Scientist: The target is an NAD(P)-binding domain-containing protein from Thermus scotoductus, possibly just one domain of it: MLGLIGLGRMGLSMAKRWRARSLPVVGYDPDLEAQARARKEGIRVASSLADLAGQLTSPKTFWLMVPAGAVDSVLEGLAPYLSPEDLVVDGGNSFYRESQRRGEALAQKGVGFVDVGVSGFPG

The starting nanobody, numbered sequentially rather than by an antibody scheme, is: QVQLVESGGGLVQPGRSLRLSCAASGYGGLIAWMAWYRQAPGKQRELVASIVGEEFIKYADSVKGRFTISRDNGKNTVYLQMNSLKPEDTAVYYCNVNMTKYWGQGTQVTVSS

Where does it sit?

Colleague: Its CDR loops cover target strands bearing Leu2, Thr61, Trp63, Leu87 and Gly112 through Val116. Around this largely hydrophobic surface lie the target's helical Arg17 and loop residues Leu23, Pro59 and Glu85. All structures and binding effects here are computed, and only experiments could confirm them.

Scientist: The first candidate is Met99→Ser + Thr100→Lys + Tyr102→Asn, in the nanobody's CDR3. Met99 rests on target Gly112, Phe113 and Val114, Thr100 grazes target Glu85, and Tyr102 hydrogen-bonds to that glutamate. Does this reduce affinity?

Colleague: Yes, predicted affinity falls sharply, and no reliable pose emerges. Removing two large contacting side chains probably leaves CDR3 little to grip with.

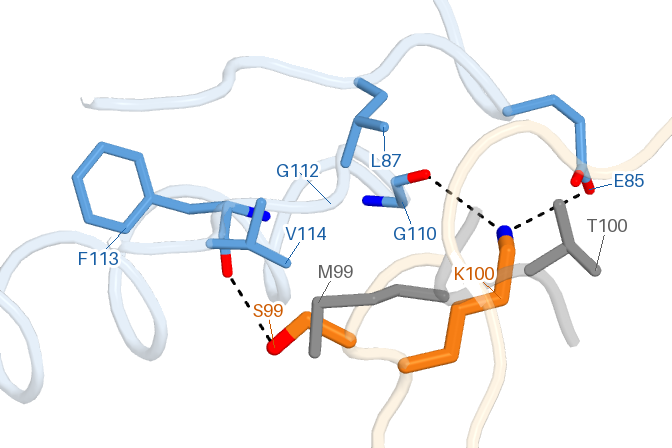
Met99→Ser and Thr100→Lys near target Glu85 and Gly112 through Val114, with old side chains gray, new ones orange and target residues blue. In every panel, a dashed line is a polar contact in that particular model; the discussion ignores those that don't recur across predictions.

Scientist: Next is Trp33→Tyr + Met99→Leu. Trp33, in CDR1, shares target Val114 with Met99. Is binding lower or higher?

Colleague: Higher, by prediction, so this becomes the working design. Tyr33 keeps Val114, Leu99 keeps Gly112 and Phe113, and nanobody Val52 gains target Val89. Both replacements preserve a nonpolar face and may simply fit better, though I can't divide the credit.

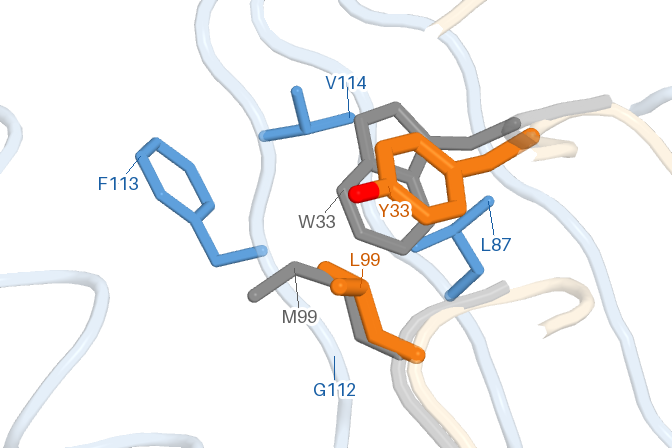
Met99→Leu and Trp33→Tyr beside target Leu87, Gly112, Phe113 and Val114.

Scientist: Gly29, in CDR1, skims target Thr57, Ser58 and Pro59, while Val52, in CDR2, sits against target Trp63, Val89 and Val116. What's your verdict on Gly29→Thr + Val52→Tyr?

Colleague: A predicted hindrance. The nanobody shifts pose, with Tyr52 hydrogen-bonding to target Asp29 and lying near Pro30 and Val66, while Thr29 finds no lasting partner. Tyrosine may be too bulky for valine's niche.

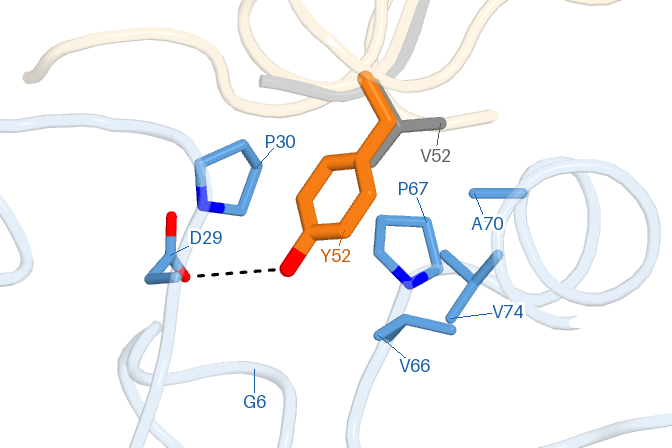
Val52→Tyr near target Asp29, Pro30 and Val66, with the earlier binder overlaid on the candidate's pose.

Scientist: Does Val52→Met + Asn98→Trp weaken binding? Val52 has that same niche, and Asn98, in CDR3, touches target Leu87.

Colleague: Yes, modelled affinity drops steeply, with no dependable pose. Both side chains grow, so crowding could outweigh the added hydrophobic surface.

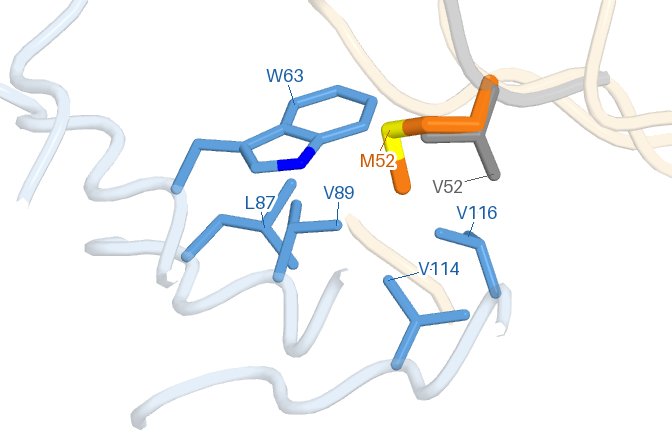
Val52→Met overlaid on the earlier design's pose, near target Trp63, Val89, Val114 and Val116.

Scientist: In CDR1, Leu30 touches target Leu2, and its backbone hydrogen-bonds to target Thr61. Ile57, in CDR2, has no regular partner. Which way does Leu30→Ile + Ile57→Thr move binding?

Colleague: Upward, in the prediction, and both join the working design. Ile30 keeps those contacts and adds target Met1, while Thr57 stays clear. Isoleucine's branching may suit this hydrophobic edge, but several contacts disappear elsewhere, so the explanation is incomplete.

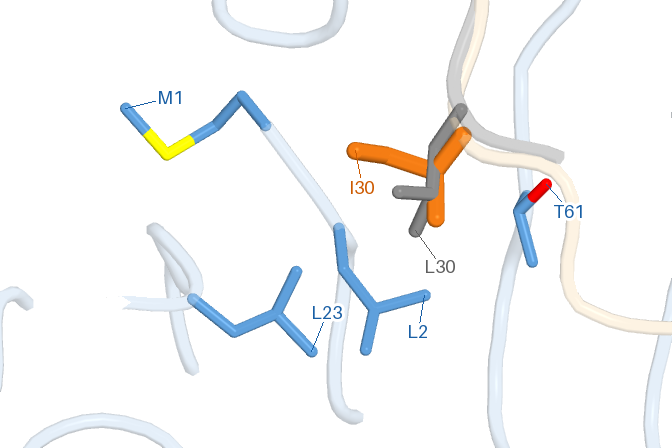
Leu30→Ile among target Met1, Leu2, Leu23 and Thr61.

Scientist: Is Gly29→Leu + Gly53→Gln a help, a hindrance or neither? Gly29 skims the target's Pro59 loop, and Gly53, in CDR2, brushes target Trp63.

Colleague: A large computed hindrance. Leu29 meets Pro59 and Gln53 meets Trp63, but nanobody Ile30 loses its backbone hydrogen bond and Val52 loses target Val114. These long side chains may nudge their neighbors out of place.

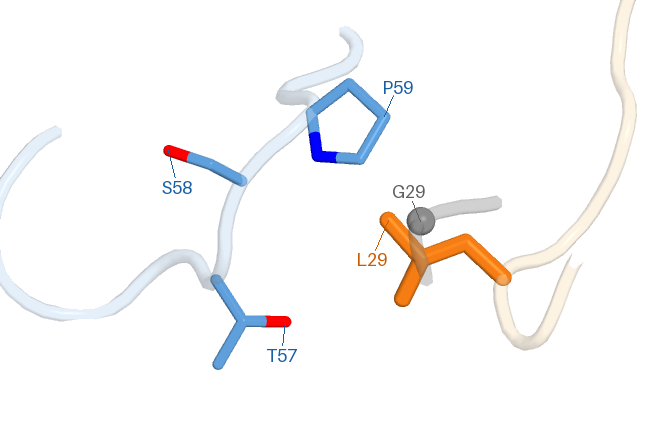
Gly29→Leu beside target Thr57, Ser58 and Pro59.

Scientist: Ile30 contacts target Met1, Leu2 and Thr61, and Tyr33 covers target Val114. Does Ile30→Leu + Tyr33→Arg cost affinity?

Colleague: Yes, predicted affinity decreases. Leu30 trades Met1 and the Thr61 hydrogen bond for target Leu23. Arg33 still reaches Val114, but a charged group is probably a poor cover for valine.

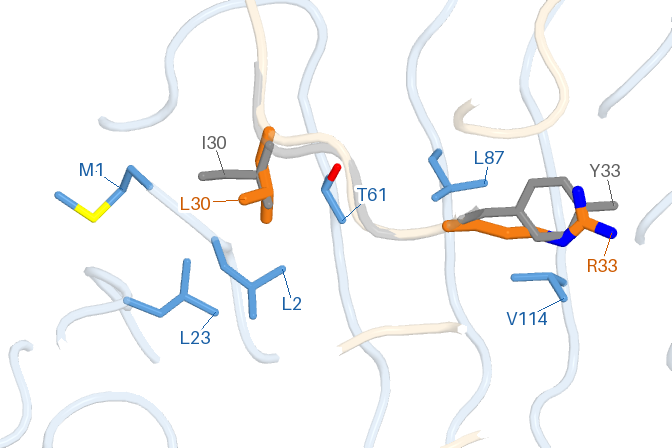
Ile30→Leu and Tyr33→Arg with target Met1, Leu2, Leu23, Thr61 and Val114.

Scientist: Is binding lower or higher after Ala32→Tyr + Glu54→Asp? Ala32, in CDR1, lightly touches target Thr61, Leu87 and Val89. Glu54, in CDR2, forms a salt bridge with target Arg21.

Colleague: Much lower, as modelled, without a trustworthy pose. Tyrosine may overfill alanine's space, or the shorter aspartate may fall short of the arginine.

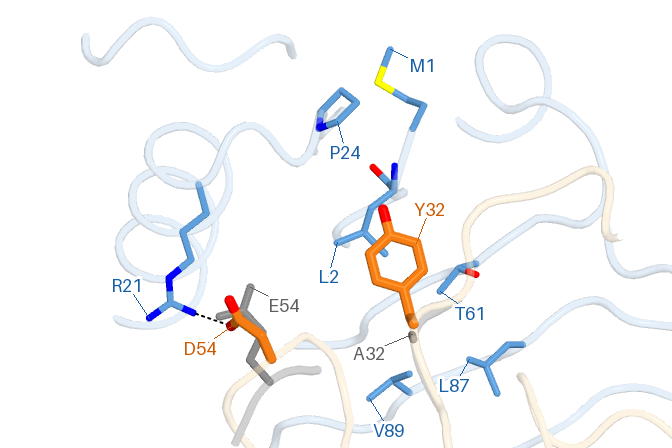
Ala32→Tyr and Glu54→Asp near target Arg21, Thr61, Leu87 and Val89.

Scientist: How do you judge Gly53→Glu + Lys58→Arg, both in CDR2? Gly53 brushes target Trp63, and Lys58 currently holds nothing consistently.

Colleague: It is expected to hinder binding. Glu53 lies against Trp63, Arg58 only grazes target Gly117 through Ser119, and nanobody Glu54 loses its salt bridge. A carboxylate beside a hydrophobic ring, and beside another acid, may be costly.

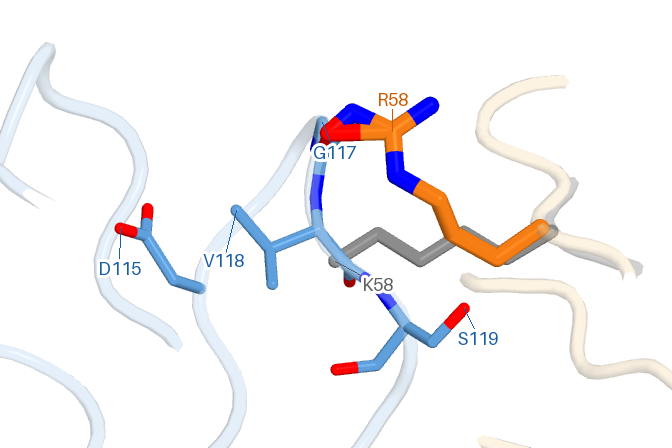
Lys58→Arg near target Asp115, Gly117, Val118 and Ser119.

Scientist: Tyr27, in CDR1, rests on target Pro59, and Ala32 just reaches target Thr61, Leu87 and Val89. Does Tyr27→Ile + Ala32→Leu reduce affinity?

Colleague: No, computed affinity seems steady, and the working design stays as it is. Ile27 lets go of Pro59, while Leu32 settles against target Trp63 and Val89. The loss and gain may cancel.

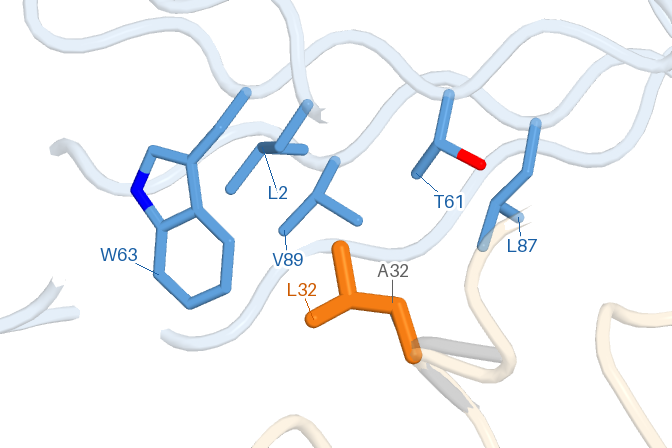
Ala32→Leu among target Thr61, Trp63, Leu87 and Val89.

Scientist: Does binding rise or fall with Gly28→Pro + Val52→Ser? Gly28, in CDR1, skims the target's Pro59 loop, and Val52 nestles among target Trp63, Val89, Val114 and Val116.

Colleague: It is predicted to fall. Pro28 meets Pro59, but Ser52 keeps only faint contacts, and nanobody Tyr102 loses target Glu85. Serine is probably too small and polar for this niche, though proline may also constrain the loop.

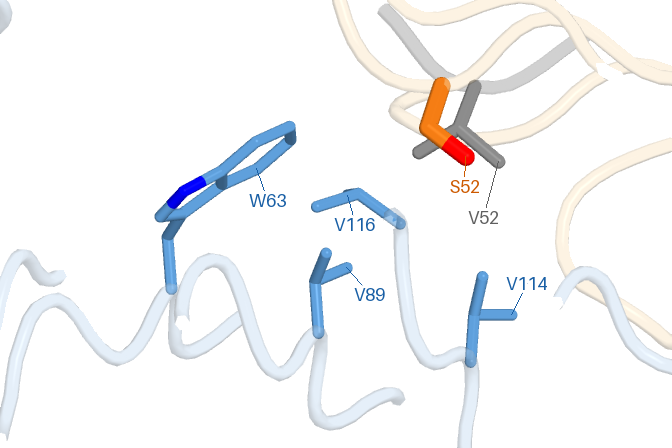
Val52→Ser facing target Trp63, Val89, Val114 and Val116.

Scientist: Tyr33 covers target Val114, and Tyr102 both leans on and hydrogen-bonds to target Glu85. Your verdict on Tyr33→Thr + Tyr102→Phe?

Colleague: A major hindrance, by prediction. Thr33 leaves Val114 for target Phe121, and Phe102 still touches Glu85 but lacks the hydroxyl for the bond. Either loss could be responsible.

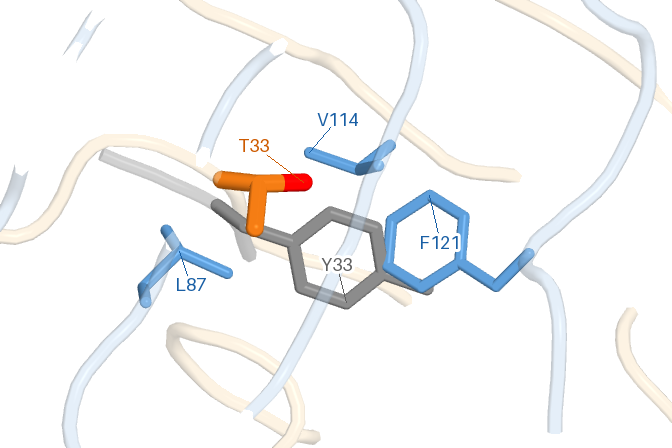
Tyr33→Thr with target Leu87, Val114 and Phe121.

Scientist: Does Tyr27→Leu + Tyr33→Leu lower affinity? Those rings lie on target Pro59 and Val114, respectively.

Colleague: Yes, modelled affinity declines. Each leucine keeps its partner, but nanobody Ile30 loses its backbone bond to target Thr61. Hydrophobicity alone may not replace a broad, flat ring.

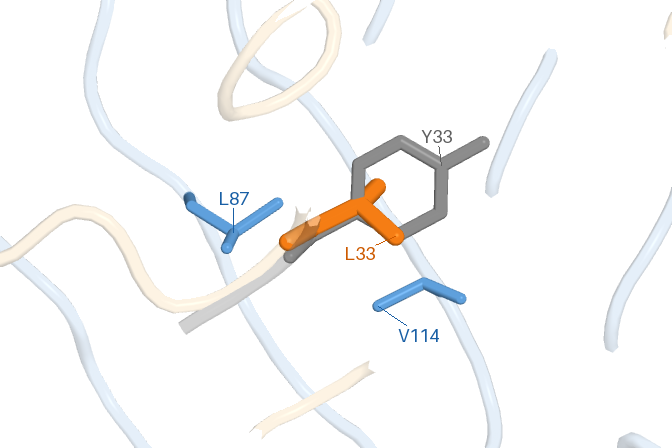
Tyr33→Leu beside target Leu87 and Val114.

Scientist: Asn98 touches target Leu87, and Leu99 lies on target Gly112 and Phe113. Is binding lower or higher after Asn98→Met + Leu99→Gln?

Colleague: Far lower, as computed. Met98 keeps Leu87, and Gln99 touches Gly112 and Val114 and hydrogen-bonds to the Phe113 backbone. That bond may not repay the cost of burying an amide on a nonpolar surface.

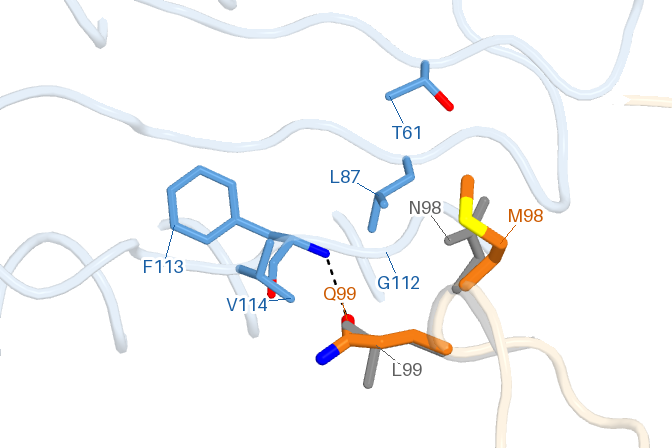
Leu99→Gln and Asn98→Met near target Leu87, Gly112, Phe113 and Val114.

Scientist: Would Phe56→Val + Leu99→Asn help, hinder or do neither? Phe56, in CDR2, leans on target Val116, and Leu99 on Gly112 and Phe113.

Colleague: It is predicted to hinder severely, and no convincing pose remains. Shrinking one hydrophobic contact and making another polar probably loosens two loops at once.

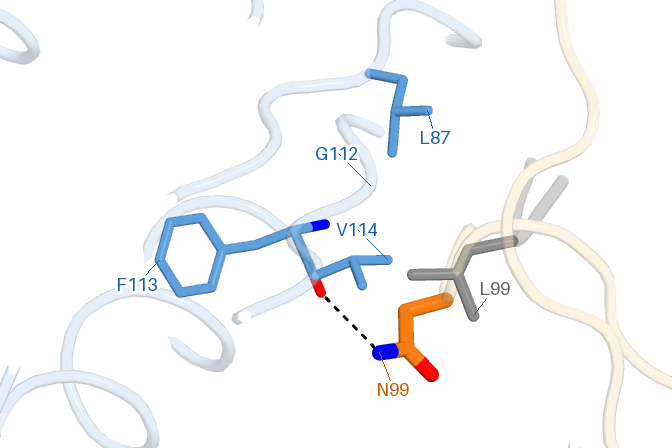
Leu99→Asn with target Leu87, Gly112, Phe113 and Val114.

Scientist: Does Tyr27→Trp + Leu99→Ala reduce affinity? Tyr27 sits on target Pro59, and Leu99 on the target's Gly112 and Phe113.

Colleague: Yes, predicted affinity plunges. Trp27 spans Pro59 and target Glu85, but Ala99 makes only glancing contacts. I suspect the space left by leucine matters more than the larger ring.

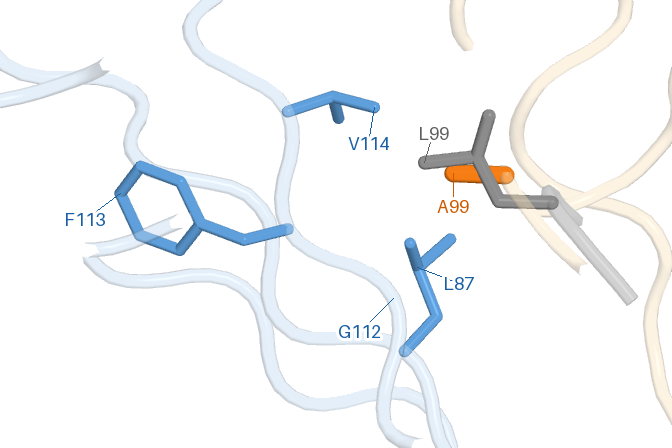
Leu99→Ala facing target Leu87, Gly112, Phe113 and Val114.

Scientist: Glu55, in CDR2, forms a salt bridge with target Arg17, and Leu99 holds its usual patch. Where does Glu55→Arg + Leu99→Val leave binding?

Colleague: Much lower, in the model. Arg55 puts positive charge beside Arg17, and Val99 hardly reaches target Leu87, Gly112 and Val114. Repulsion and insufficient reach probably both contribute.

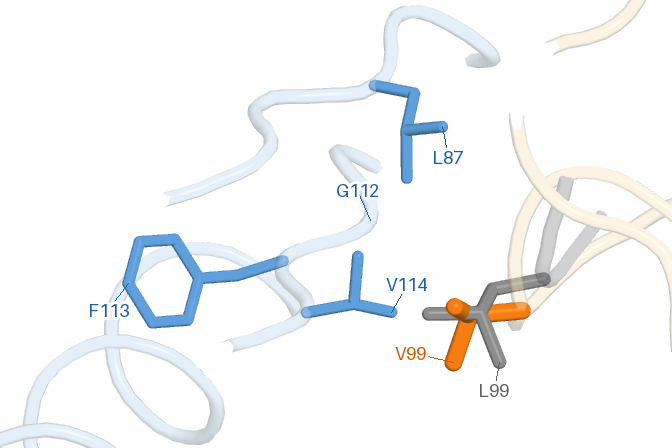
Leu99→Val beside target Leu87, Gly112, Phe113 and Val114.

Scientist: What's your verdict on Ala32→Val + Gly53→Val + Asn98→Gln? Ala32 grazes target Thr61, Leu87 and Val89, Gly53 brushes target Trp63, and Asn98 touches Leu87.

Colleague: A predicted help, and all three enter the working design. Val32 reaches target Leu2, Val53 rests on Trp63, and Gln98 keeps Leu87 while hydrogen-bonding to Thr61, which nanobody Ile30 releases. Compact valines may fill gaps without crowding, and the longer amide reaches a polar partner, though none is tested alone.

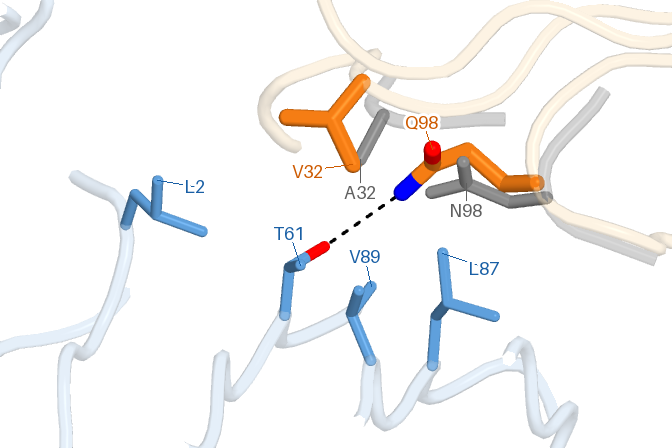
Ala32→Val and Asn98→Gln among target Leu2, Thr61, Leu87 and Val89.

Scientist: Tyr27 rests on target Pro59, and Gly29 skims Thr57 through Pro59 of the same loop. Does Tyr27→Trp + Gly29→Ser reduce affinity?

Colleague: No, computed affinity increases, and both are kept. Trp27 covers Pro59 and target Glu85, while Ser29 touches Thr57 and Pro59 and hydrogen-bonds to the proline's backbone. Serine may fit where threonine and leucine are too large. Trp27's appearance in this gain also suggests that Ala99 drove the earlier loss.

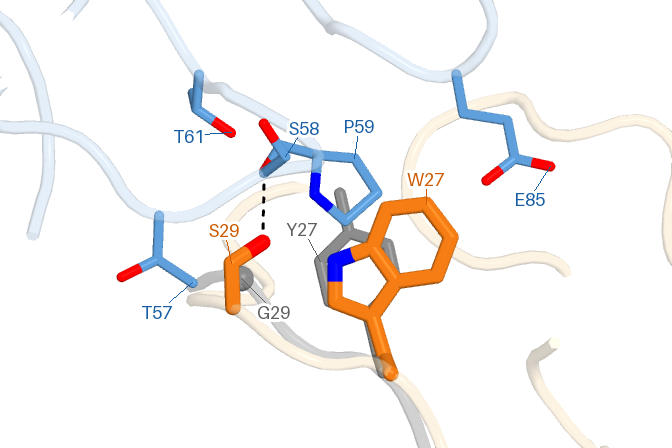
Gly29→Ser and Tyr27→Trp beside target Thr57, Pro59 and Glu85.

Scientist: Which design comes out best overall?

Colleague: That one, with a confidently modelled interface and far stronger predicted binding than the start. It carries Tyr27→Trp + Gly29→Ser + Leu30→Ile + Ala32→Val + Trp33→Tyr + Gly53→Val + Ile57→Thr + Asn98→Gln + Met99→Leu.

Its sequence is: QVQLVESGGGLVQPGRSLRLSCAASGWGSIIVYMAWYRQAPGKQRELVASIVVEEFTKYADSVKGRFTISRDNGKNTVYLQMNSLKPEDTAVYYCNVQLTKYWGQGTQVTVSS

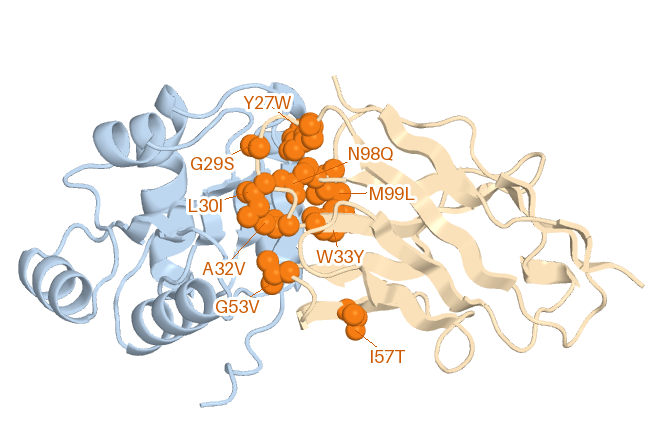
The whole final complex, with the target pale blue, the binder pale orange and side chains that differ from the start as orange spheres.

Scientist: So what does this target want from a binder?

Colleague: The predictions favor closely fitted hydrophobic side chains over its strands. That means nanobody Leu99 on target Leu87, Gly112 and Phe113, an aromatic at 33 over target Val114, and Val52, Val53 and Phe56 around target Trp63. In CDR1, they favor Trp27 on target Pro59, Ile30 on target Leu23 and Val32 against target Thr61.

They also favor polar groups with definite partners: Ser29 to the target's Pro59 backbone, Gln98 to Thr61, Tyr102 to Glu85, Lys58 to the Asp115 backbone, and Glu55 to Arg17 and Arg21.

Because the substitutions come in groups, lessons about single positions remain inferences. Still, the predictions argue against short or polar residues at 99, losing the ring at 33, resizing Val52, long side chains at 29 or 53, a bulky ring at 32 or 98, and positive charge facing the target's Arg17.